The target was the heat shock protein Hsp15 from Alphaproteobacteria, or possibly a single domain of it, and the binder was a nanobody (VHH). The binding site lay mainly across β-strands and adjoining loops, where aliphatic side chains were bordered by charged residues and a proline-rich stretch near the C-terminus.

Target sequence: MAEERQRIDKWLWFARVVKTRPLAQALAESGKVRVNGRKIDAAAQPVRIGDVLTIGIAGRVRILEVAGFAERRGSHPEAIRLYVDRSPTPEPAPEDEES

Starting nanobody sequence: EVQLVESGGGLVQAGGSLRLFCAASGFTISNAFMAWLRQAPGKRREWVAYIIDDDMIDYADSVRDRFTISRDNAKNTVSLQMNSLKPEDTAIYFCAAPENYDFRSPSFISAFDHWGQGTQVTVSS

Structure prediction before any mutation:
Amino acid sequence: MAEERQRIDKWLWFARVVKTRPLAQALAESGKVRVNGRKIDAAAQPVRIGDVLTIGIAGRVRILEVAGFAERRGSHPEAIRLYVDRSPTPEPAPEDEES
Amino acid sequence: EVQLVESGGGLVQAGGSLRLFCAASGFTISNAFMAWLRQAPGKRREWVAYIIDDDMIDYADSVRDRFTISRDNAKNTVSLQMNSLKPEDTAIYFCAAPENYDFRSPSFISAFDHWGQGTQVTVSS
């Protein structure tokens, strides 16, 4: 059974928003993440299914709705099931492989 | 009552510049999600730029490096500096804001609850 909430640093890493867990922690603490419009600054900040995350990364802003949780960093197909991409350009530019 | 009013549109030659302004009343734009969108004749409305904080800014690829969105909290305005304008930038430009960051709708545009009436930008070749 998936838990009702998950730490945002784990979620960001499992969802493959960033490449490593330390990068997920740094992003969560950077002031460039909002949960339902509220700026956060702690890596342990919990997120819940249906939360809308606004994430400033690599000169772009992503808008992701939390759709699920994982217990590990899985494959790319597993990761994309953890969110619904609500950005105006939901797919990152094809040439940007560094995510 | 929330109102957004755009200004600064006009006719300009290709390669020229314009600066658009969006004045807000009825809410404070500091830390708000504010966006510029545009609609060319016969096309669907598309996003141009948005700003959430002074350092959380994004642009459509077609305008990146030519347009700059900024916010003046003291004047409660958002602006769009448009440089190196091209005929394909011709459109009605709208300022918009969501009420509550509810982006769970199927369309990004439907997340915006407050809209201005738009300002026309026409770029001649």

Every structure and every effect on binding described here was predicted by computation, and none was measured. Residues are numbered sequentially along each chain, without an antibody numbering scheme. Each candidate was built on the best design so far, called the template, and compared with it; all substitutions were in the binder.

In the starting model, the binder's CDR2 lay against target Thr54, Ile55 and Val61, and its aspartates formed salt bridges with target Arg34, Lys39 and Arg60. CDR3 covered target Val52, Ile63 and Pro88 and hydrogen-bonded through its backbone to target Arg86.

## Candidate 1

The Ile52→Thr + Arg104→Gln + Phe108→Leu variant was predicted to bind the target far worse, and the template was kept. Ile52 had packed against target Arg34 and Thr54, Arg104 against target Val52 and Glu65, and Phe108 against target Ile63 and Pro88. The variant could not be placed reliably on the target. Each replacement was smaller and may have loosened the packing, but their effects could not be separated.

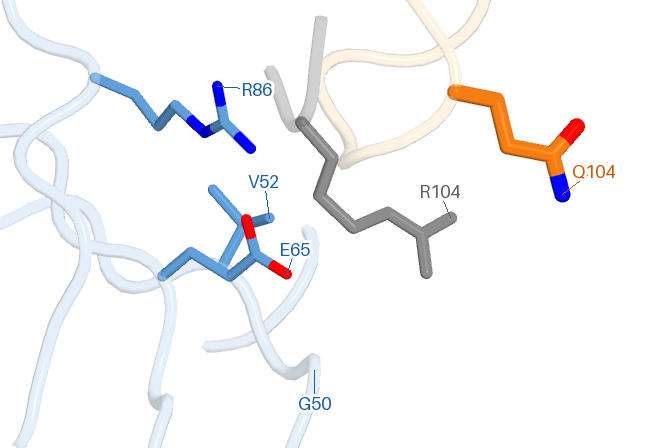
Arg104→Gln overlaid on the template's pose, with the old side chain in gray, the new one in orange and target Gly50, Val52, Glu65 and Arg86 in blue. The close-ups each come from a single predicted structure, whose polar contacts are dashed; the discussion ignores those that don't recur across predictions.

## Candidate 2

As a result of Arg104→Leu, much of the predicted affinity was lost. Arginine had rested on target Val52 and Glu65 while its backbone hydrogen-bonded to target Arg86; with leucine, no dependable complex emerged. Hydrophobicity alone thus seemed insufficient here, perhaps because a branched side chain lacks the reach and positively charged tip that suit a neighbouring glutamate.

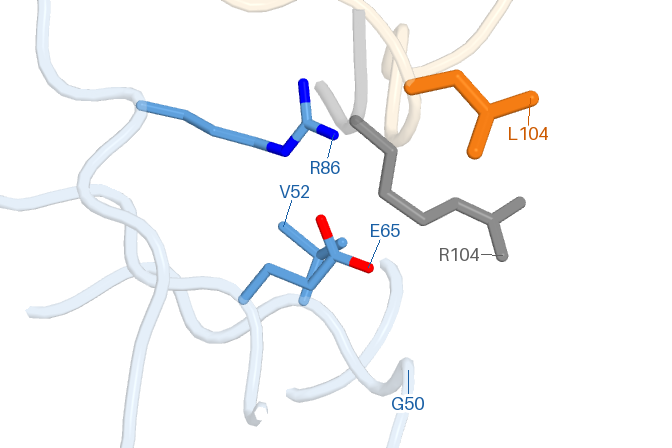
Arg104→Leu beside target Gly50, Val52, Glu65 and Arg86.

## Candidate 3

The Asp55→Glu variant was expected to bind about as strongly as the template and was not adopted. Both side chains only grazed target Lys32. Lengthening the residue while keeping its charge apparently mattered little at this edge of the interface.

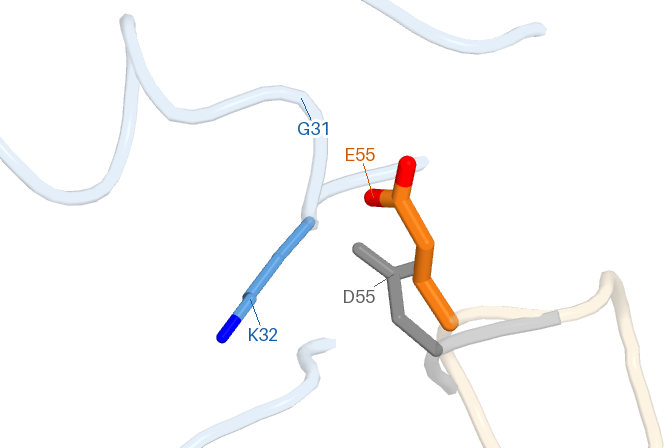
Asp55→Glu beside target Gly31 and Lys32.

## Candidate 4

For Asn31→Thr + Ile52→Leu + Ile57→Leu + Phe108→Asn, the computed consequence for complex formation was a loss. In the template, the Asn31 backbone hydrogen-bonded to target Arg34, Ile52 lay against target Arg34 and Thr54, and Ile57 brushed target Gly59 and Val61. The variant's binding mode was uncertain. Exchanging the Phe108 ring for a small amide beside the nonpolar target Ile63 and Pro88 was one plausible cause, though it was not tested alone.

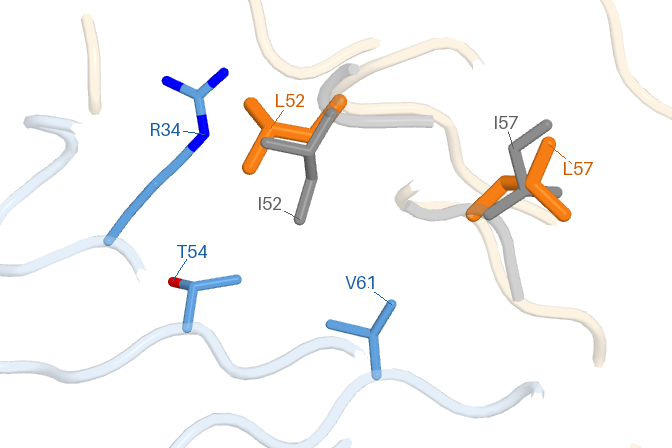
Ile52→Leu + Ile57→Leu with target Arg34, Thr54 and Val61.

## Candidate 5

The model suggested that Phe33→Ile + Met56→Glu + Tyr101→His + Phe108→Asp left affinity far lower than before. Both phenylalanines had contacted target Ile63, Met56 had lain along target Lys32, Thr54 and Ile55, and Tyr101 had met target Asn36 and Gly37. No credible arrangement was found for the variant. Carboxylates are costly to remove from water, so introducing them at the packing positions 56 and 108 may have contributed.

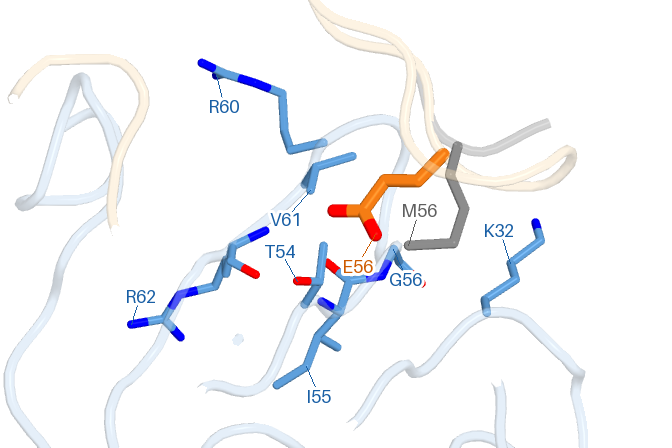
Met56→Glu overlaid on the template's pose, near target Lys32, Thr54, Ile55 and Val61.

## Candidate 6

The Pro106→Trp variant showed reduced binding in the prediction. Proline had made only marginal contact with target Arg86, yet its replacement left the complex poorly defined. That contact hardly explained the loss; the bulky indole may have been difficult to accommodate, or may have reshaped CDR3.

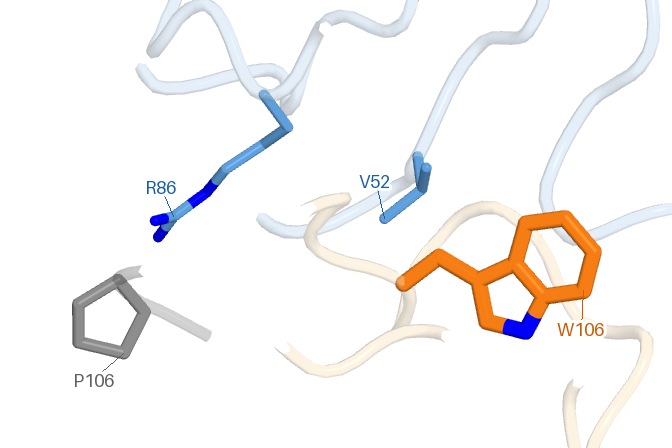
Pro106→Trp overlaid on the template's pose, near target Val52 and Arg86.

## Candidate 7

The Met56→Trp + Ile57→Asn + Asp58→Val + Ser105→Tyr variant was predicted to bind far worse and had no reliable position on the target. Asp58 had formed a salt bridge with target Arg60 and a hydrogen bond to the backbone of target Val61, neither of which a valine side chain can provide. Tryptophan may also have crowded the space that Met56 occupied. Ile57 had touched the target only lightly and Ser105 had engaged target Arg86 through its backbone, but neither could be excluded as a cause.

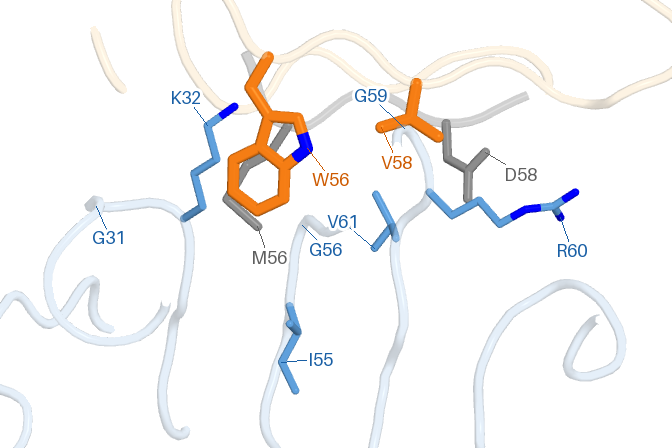
Met56→Trp + Asp58→Val with target Lys32, Ile55, Arg60 and Val61.

## Candidate 8

As a result of Phe33→Leu + Met56→Leu + Pro106→Arg + Ala111→Ile, predicted affinity was gained, and this candidate became the template. Leu56 packed against target Lys32 and Arg34, whereas methionine had met Lys32, Thr54 and Ile55. Leu33 kept only a glancing contact with target Ile63, Arg106 skimmed target Arg86 as proline had, and position 111 still made no persistent contact. Elsewhere, binder Asp53 replaced Ile52 in packing against target Arg34, and binder Arg104 lost its packing with target Val52.

These exchanges did not clearly explain the gain or single out a substitution. They did indicate that leucine was acceptable at position 56 and that proline was not essential at 106.

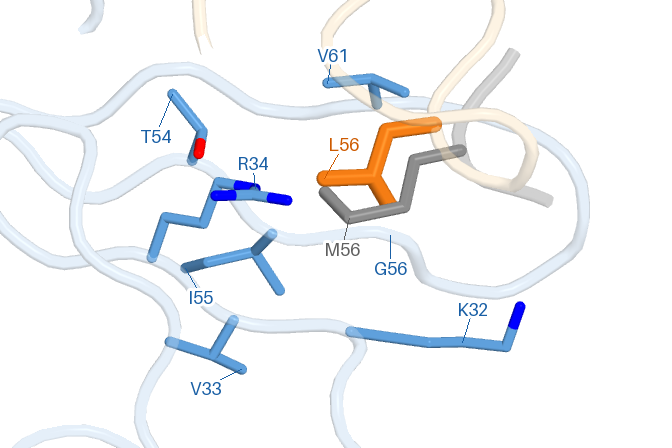
Met56→Leu among target Lys32, Arg34, Thr54, Ile55 and Val61.

## Candidate 9

The Arg106→Ile + Phe108→Arg + Phe112→Leu variant was expected to bind less strongly and was set aside. The nanobody shifted, and Ile106 took up the contacts with target Ile63 and Pro88 formerly made by Phe108. Arg108 found no stable partner, and position 112 had none before or after. The binder also lost the packing of Ile52 with target Thr54 and of Tyr101 with target Asn36, along with the Phe103 backbone hydrogen bond to target Arg86, while its Glu46 approached the like-charged target Glu91. The Ile63 and Pro88 patch appeared to prefer a nonpolar partner, but supplying one from another position did not compensate.

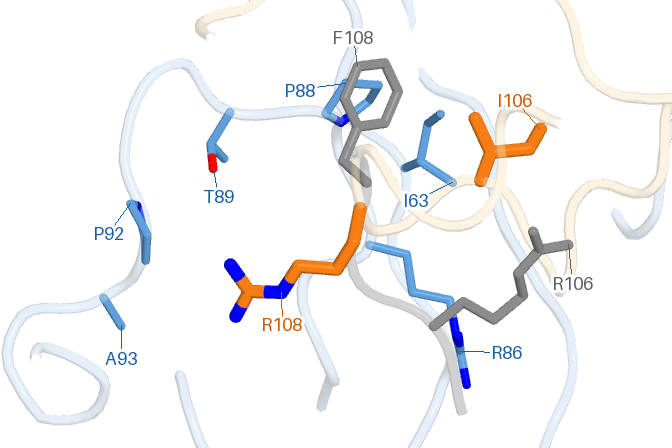
Phe108→Arg + Arg106→Ile, with the template overlaid on the new pose, near target Ile63, Arg86, Pro88 and Thr89.

## Candidate 10

The computed consequence of Asp55→Asn + Ser110→Lys + Asp113→Glu was a gain in binding, and all were carried into a new template. Asn55 packed against target Lys32, which aspartate had scarcely reached, while positions 110 and 113 remained without lasting contacts. Binder Ile52 regained its packing with target Arg34 in place of Asp53, Leu56 left target Lys32, and Phe103 lost its backbone hydrogen bond to target Arg86. A neutral amide may settle more easily against the aliphatic part of lysine, although the other substitutions could have contributed indirectly.

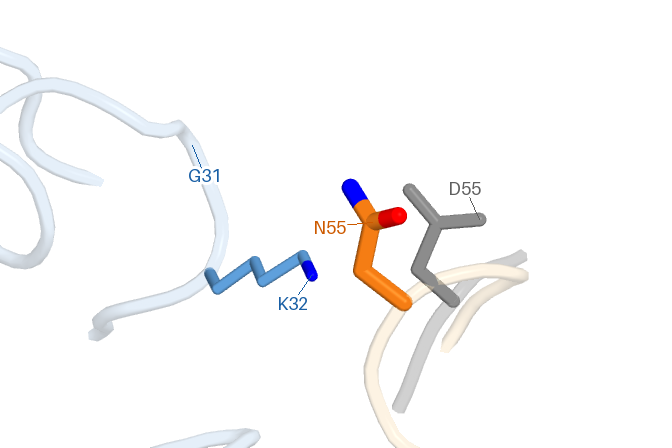
Asp55→Asn beside target Gly31 and Lys32.

## Candidate 11

The model suggested that Asn31→Trp + Leu56→His + Tyr101→Trp + Phe108→Trp left affinity far below that of the template. There, Leu56 nestled among target Arg34, Thr54, Ile55 and Val61, Tyr101 met target Gly37, Phe108 covered target Pro88, and Asn31 grazed target Arg34. The variant yielded no trustworthy complex. The added bulk of the tryptophans, or a polar ring in place of Leu56, may have spoiled the fit.

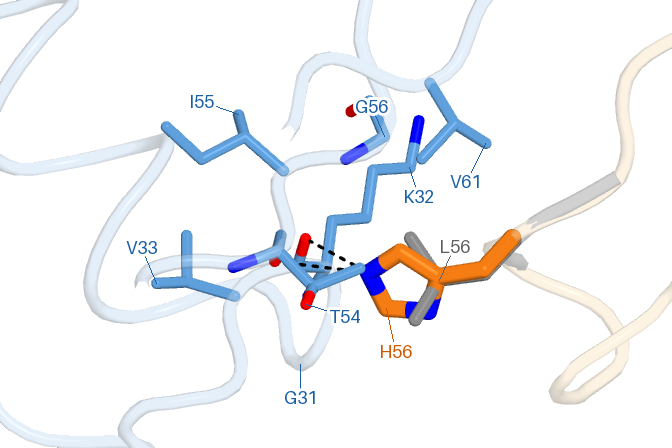
Leu56→His among target Lys32, Thr54, Ile55 and Val61.

## Candidate 12

The Leu56→Asn + Tyr101→Thr + Phe103→Leu + Phe108→Tyr variant showed greatly reduced predicted binding, and its contacts could not be established. Every replaced residue had packed against the target, including Phe103 on target Val52 and Ile63. Smaller side chains at 101 and 103 and more polar ones at 56 and 108 probably weakened that packing, in unknown proportions.

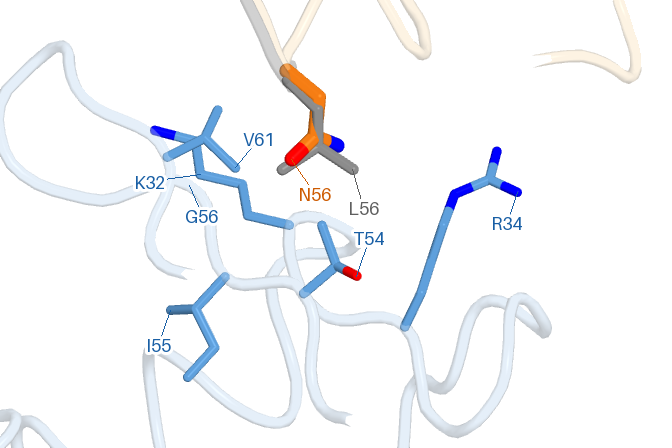
Leu56→Asn overlaid on the template's pose, near target Arg34, Thr54, Ile55 and Val61.

## Candidate 13

The Ile52→Trp + Asn55→Gln + Arg104→Phe variant was predicted to bind far worse, with no well-defined pose. Ile52 had fitted against target Arg34 and Thr54, where tryptophan may have been too large, and Asn55 against target Lys32. In this template, Arg104 hydrogen-bonded to the backbone of target Gly50. A phenyl ring cannot do so, and the outcome was consistent with the earlier loss on placing leucine there.

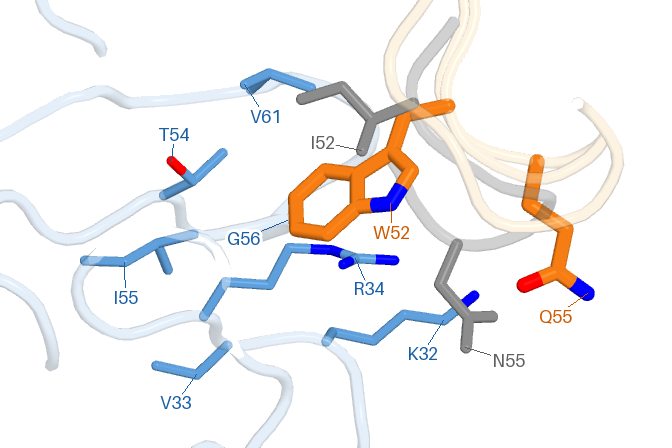
Ile52→Trp + Asn55→Gln with target Lys32, Arg34 and Thr54.

## Candidate 14

As a result of Ile52→Asn + Ser107→Gly + Lys110→Ser, predicted affinity fell sharply, and the nanobody could not be positioned with confidence. Of the replaced residues, only Ile52 had made steady contact, with target Arg34 and Thr54. Loss of its nonpolar surface was the simplest explanation, although glycine might also have loosened CDR3.

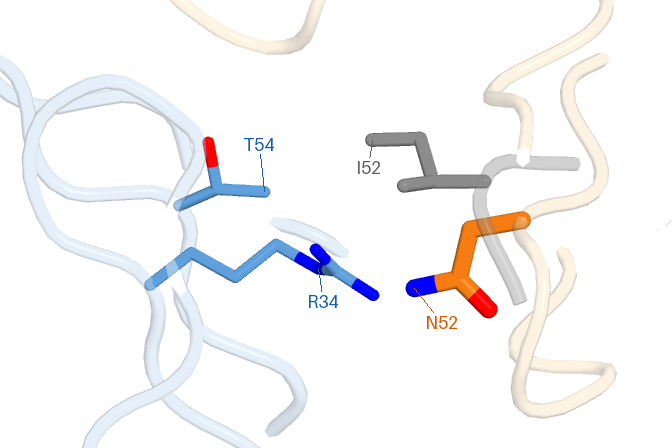
Ile52→Asn beside target Arg34 and Thr54.

## Candidate 15

The Asn55→Gln + Asp58→Trp + Arg104→Tyr variant was expected to bind much less strongly, and its geometry was unresolved. It lacked both the carboxylate that had engaged target Arg60 and the Val61 backbone and the arginine that had reached target Gly50. These losses seemed likelier causes than the longer amide beside target Lys32, although Gln55 was never examined alone.

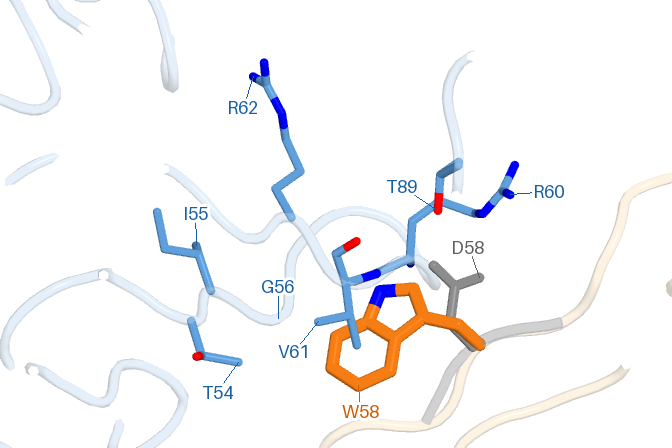
Asp58→Trp overlaid on the template's pose, near target Arg60, Val61 and Arg62.

## Candidate 16

For Pro98→Ala, the computed consequence for complex formation was a large gain, and the substitution was kept. Neither residue made sustained contact with the target. In the binder's framework, however, Arg44 gained a salt bridge with target Glu97 and Trp47 a hydrogen bond to the backbone of target Thr89, while Tyr101 in CDR3 left target Gly37. The effect was presumably indirect: releasing proline's backbone constraint near the base of CDR3 may have let the framework meet the target's C-terminal stretch.

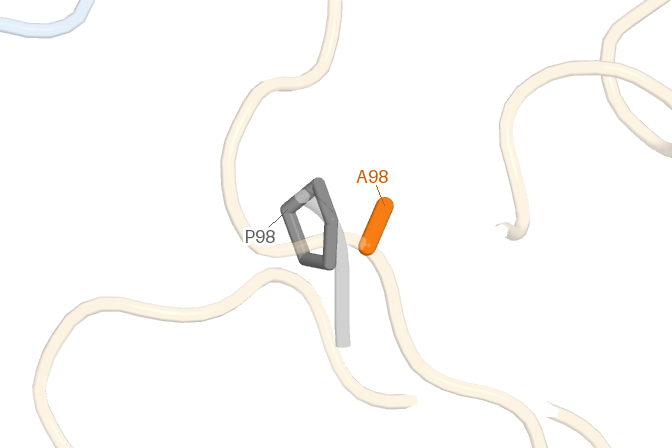
Pro98→Ala, with no target residue near enough to be drawn.

## The final design and the preferences of the site

Candidate 16 was the best design overall and was predicted to bind far better than the starting nanobody. It carried Phe33→Leu + Asp55→Asn + Met56→Leu + Pro98→Ala + Pro106→Arg + Ser110→Lys + Ala111→Ile + Asp113→Glu.

Final nanobody sequence: EVQLVESGGGLVQAGGSLRLFCAASGFTISNALMAWLRQAPGKRREWVAYIIDDNLIDYADSVRDRFTISRDNAKNTVSLQMNSLKPEDTAIYFCAAAENYDFRSRSFIKIFEHWGQGTQVTVSS

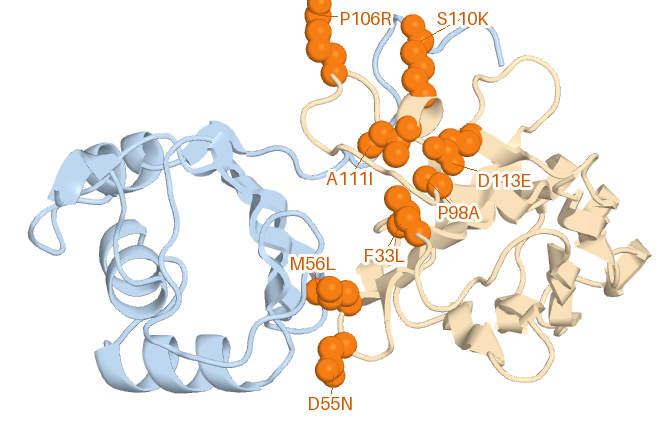
The final complex, with the target in pale blue, the binder in pale orange and the side chains that differ from the start as orange spheres.

The predictions favored a nonpolar centre with a polar rim. In CDR2, this meant medium-sized aliphatic residues, Ile52 against target Arg34 and Leu56 among target Arg34, Thr54, Ile55 and Val61, with Asn55 beside target Gly31 and Lys32. Binder Asp53 and Asp61 paired with target Arg34 and Arg60, respectively, and Asp58 hydrogen-bonded to the target's Val61 backbone. The binder's aromatic residues covered the remaining nonpolar surface, Phe103 on target Val52 and Ile63, and Trp47, Tyr50 and Phe108 around target Pro88. Binder Arg44 and Ser107 extended the interface to target Glu97 and Asp96.

The clearest preferences, each isolated by a single substitution, were for arginine over leucine at binder position 104, alanine over proline at 98, and proline over tryptophan at 106. On the weaker evidence of combined substitutions, the predictions also disfavored polar or very bulky residues at 52 and 56, loss of the carboxylate at 58, and replacement of Phe108.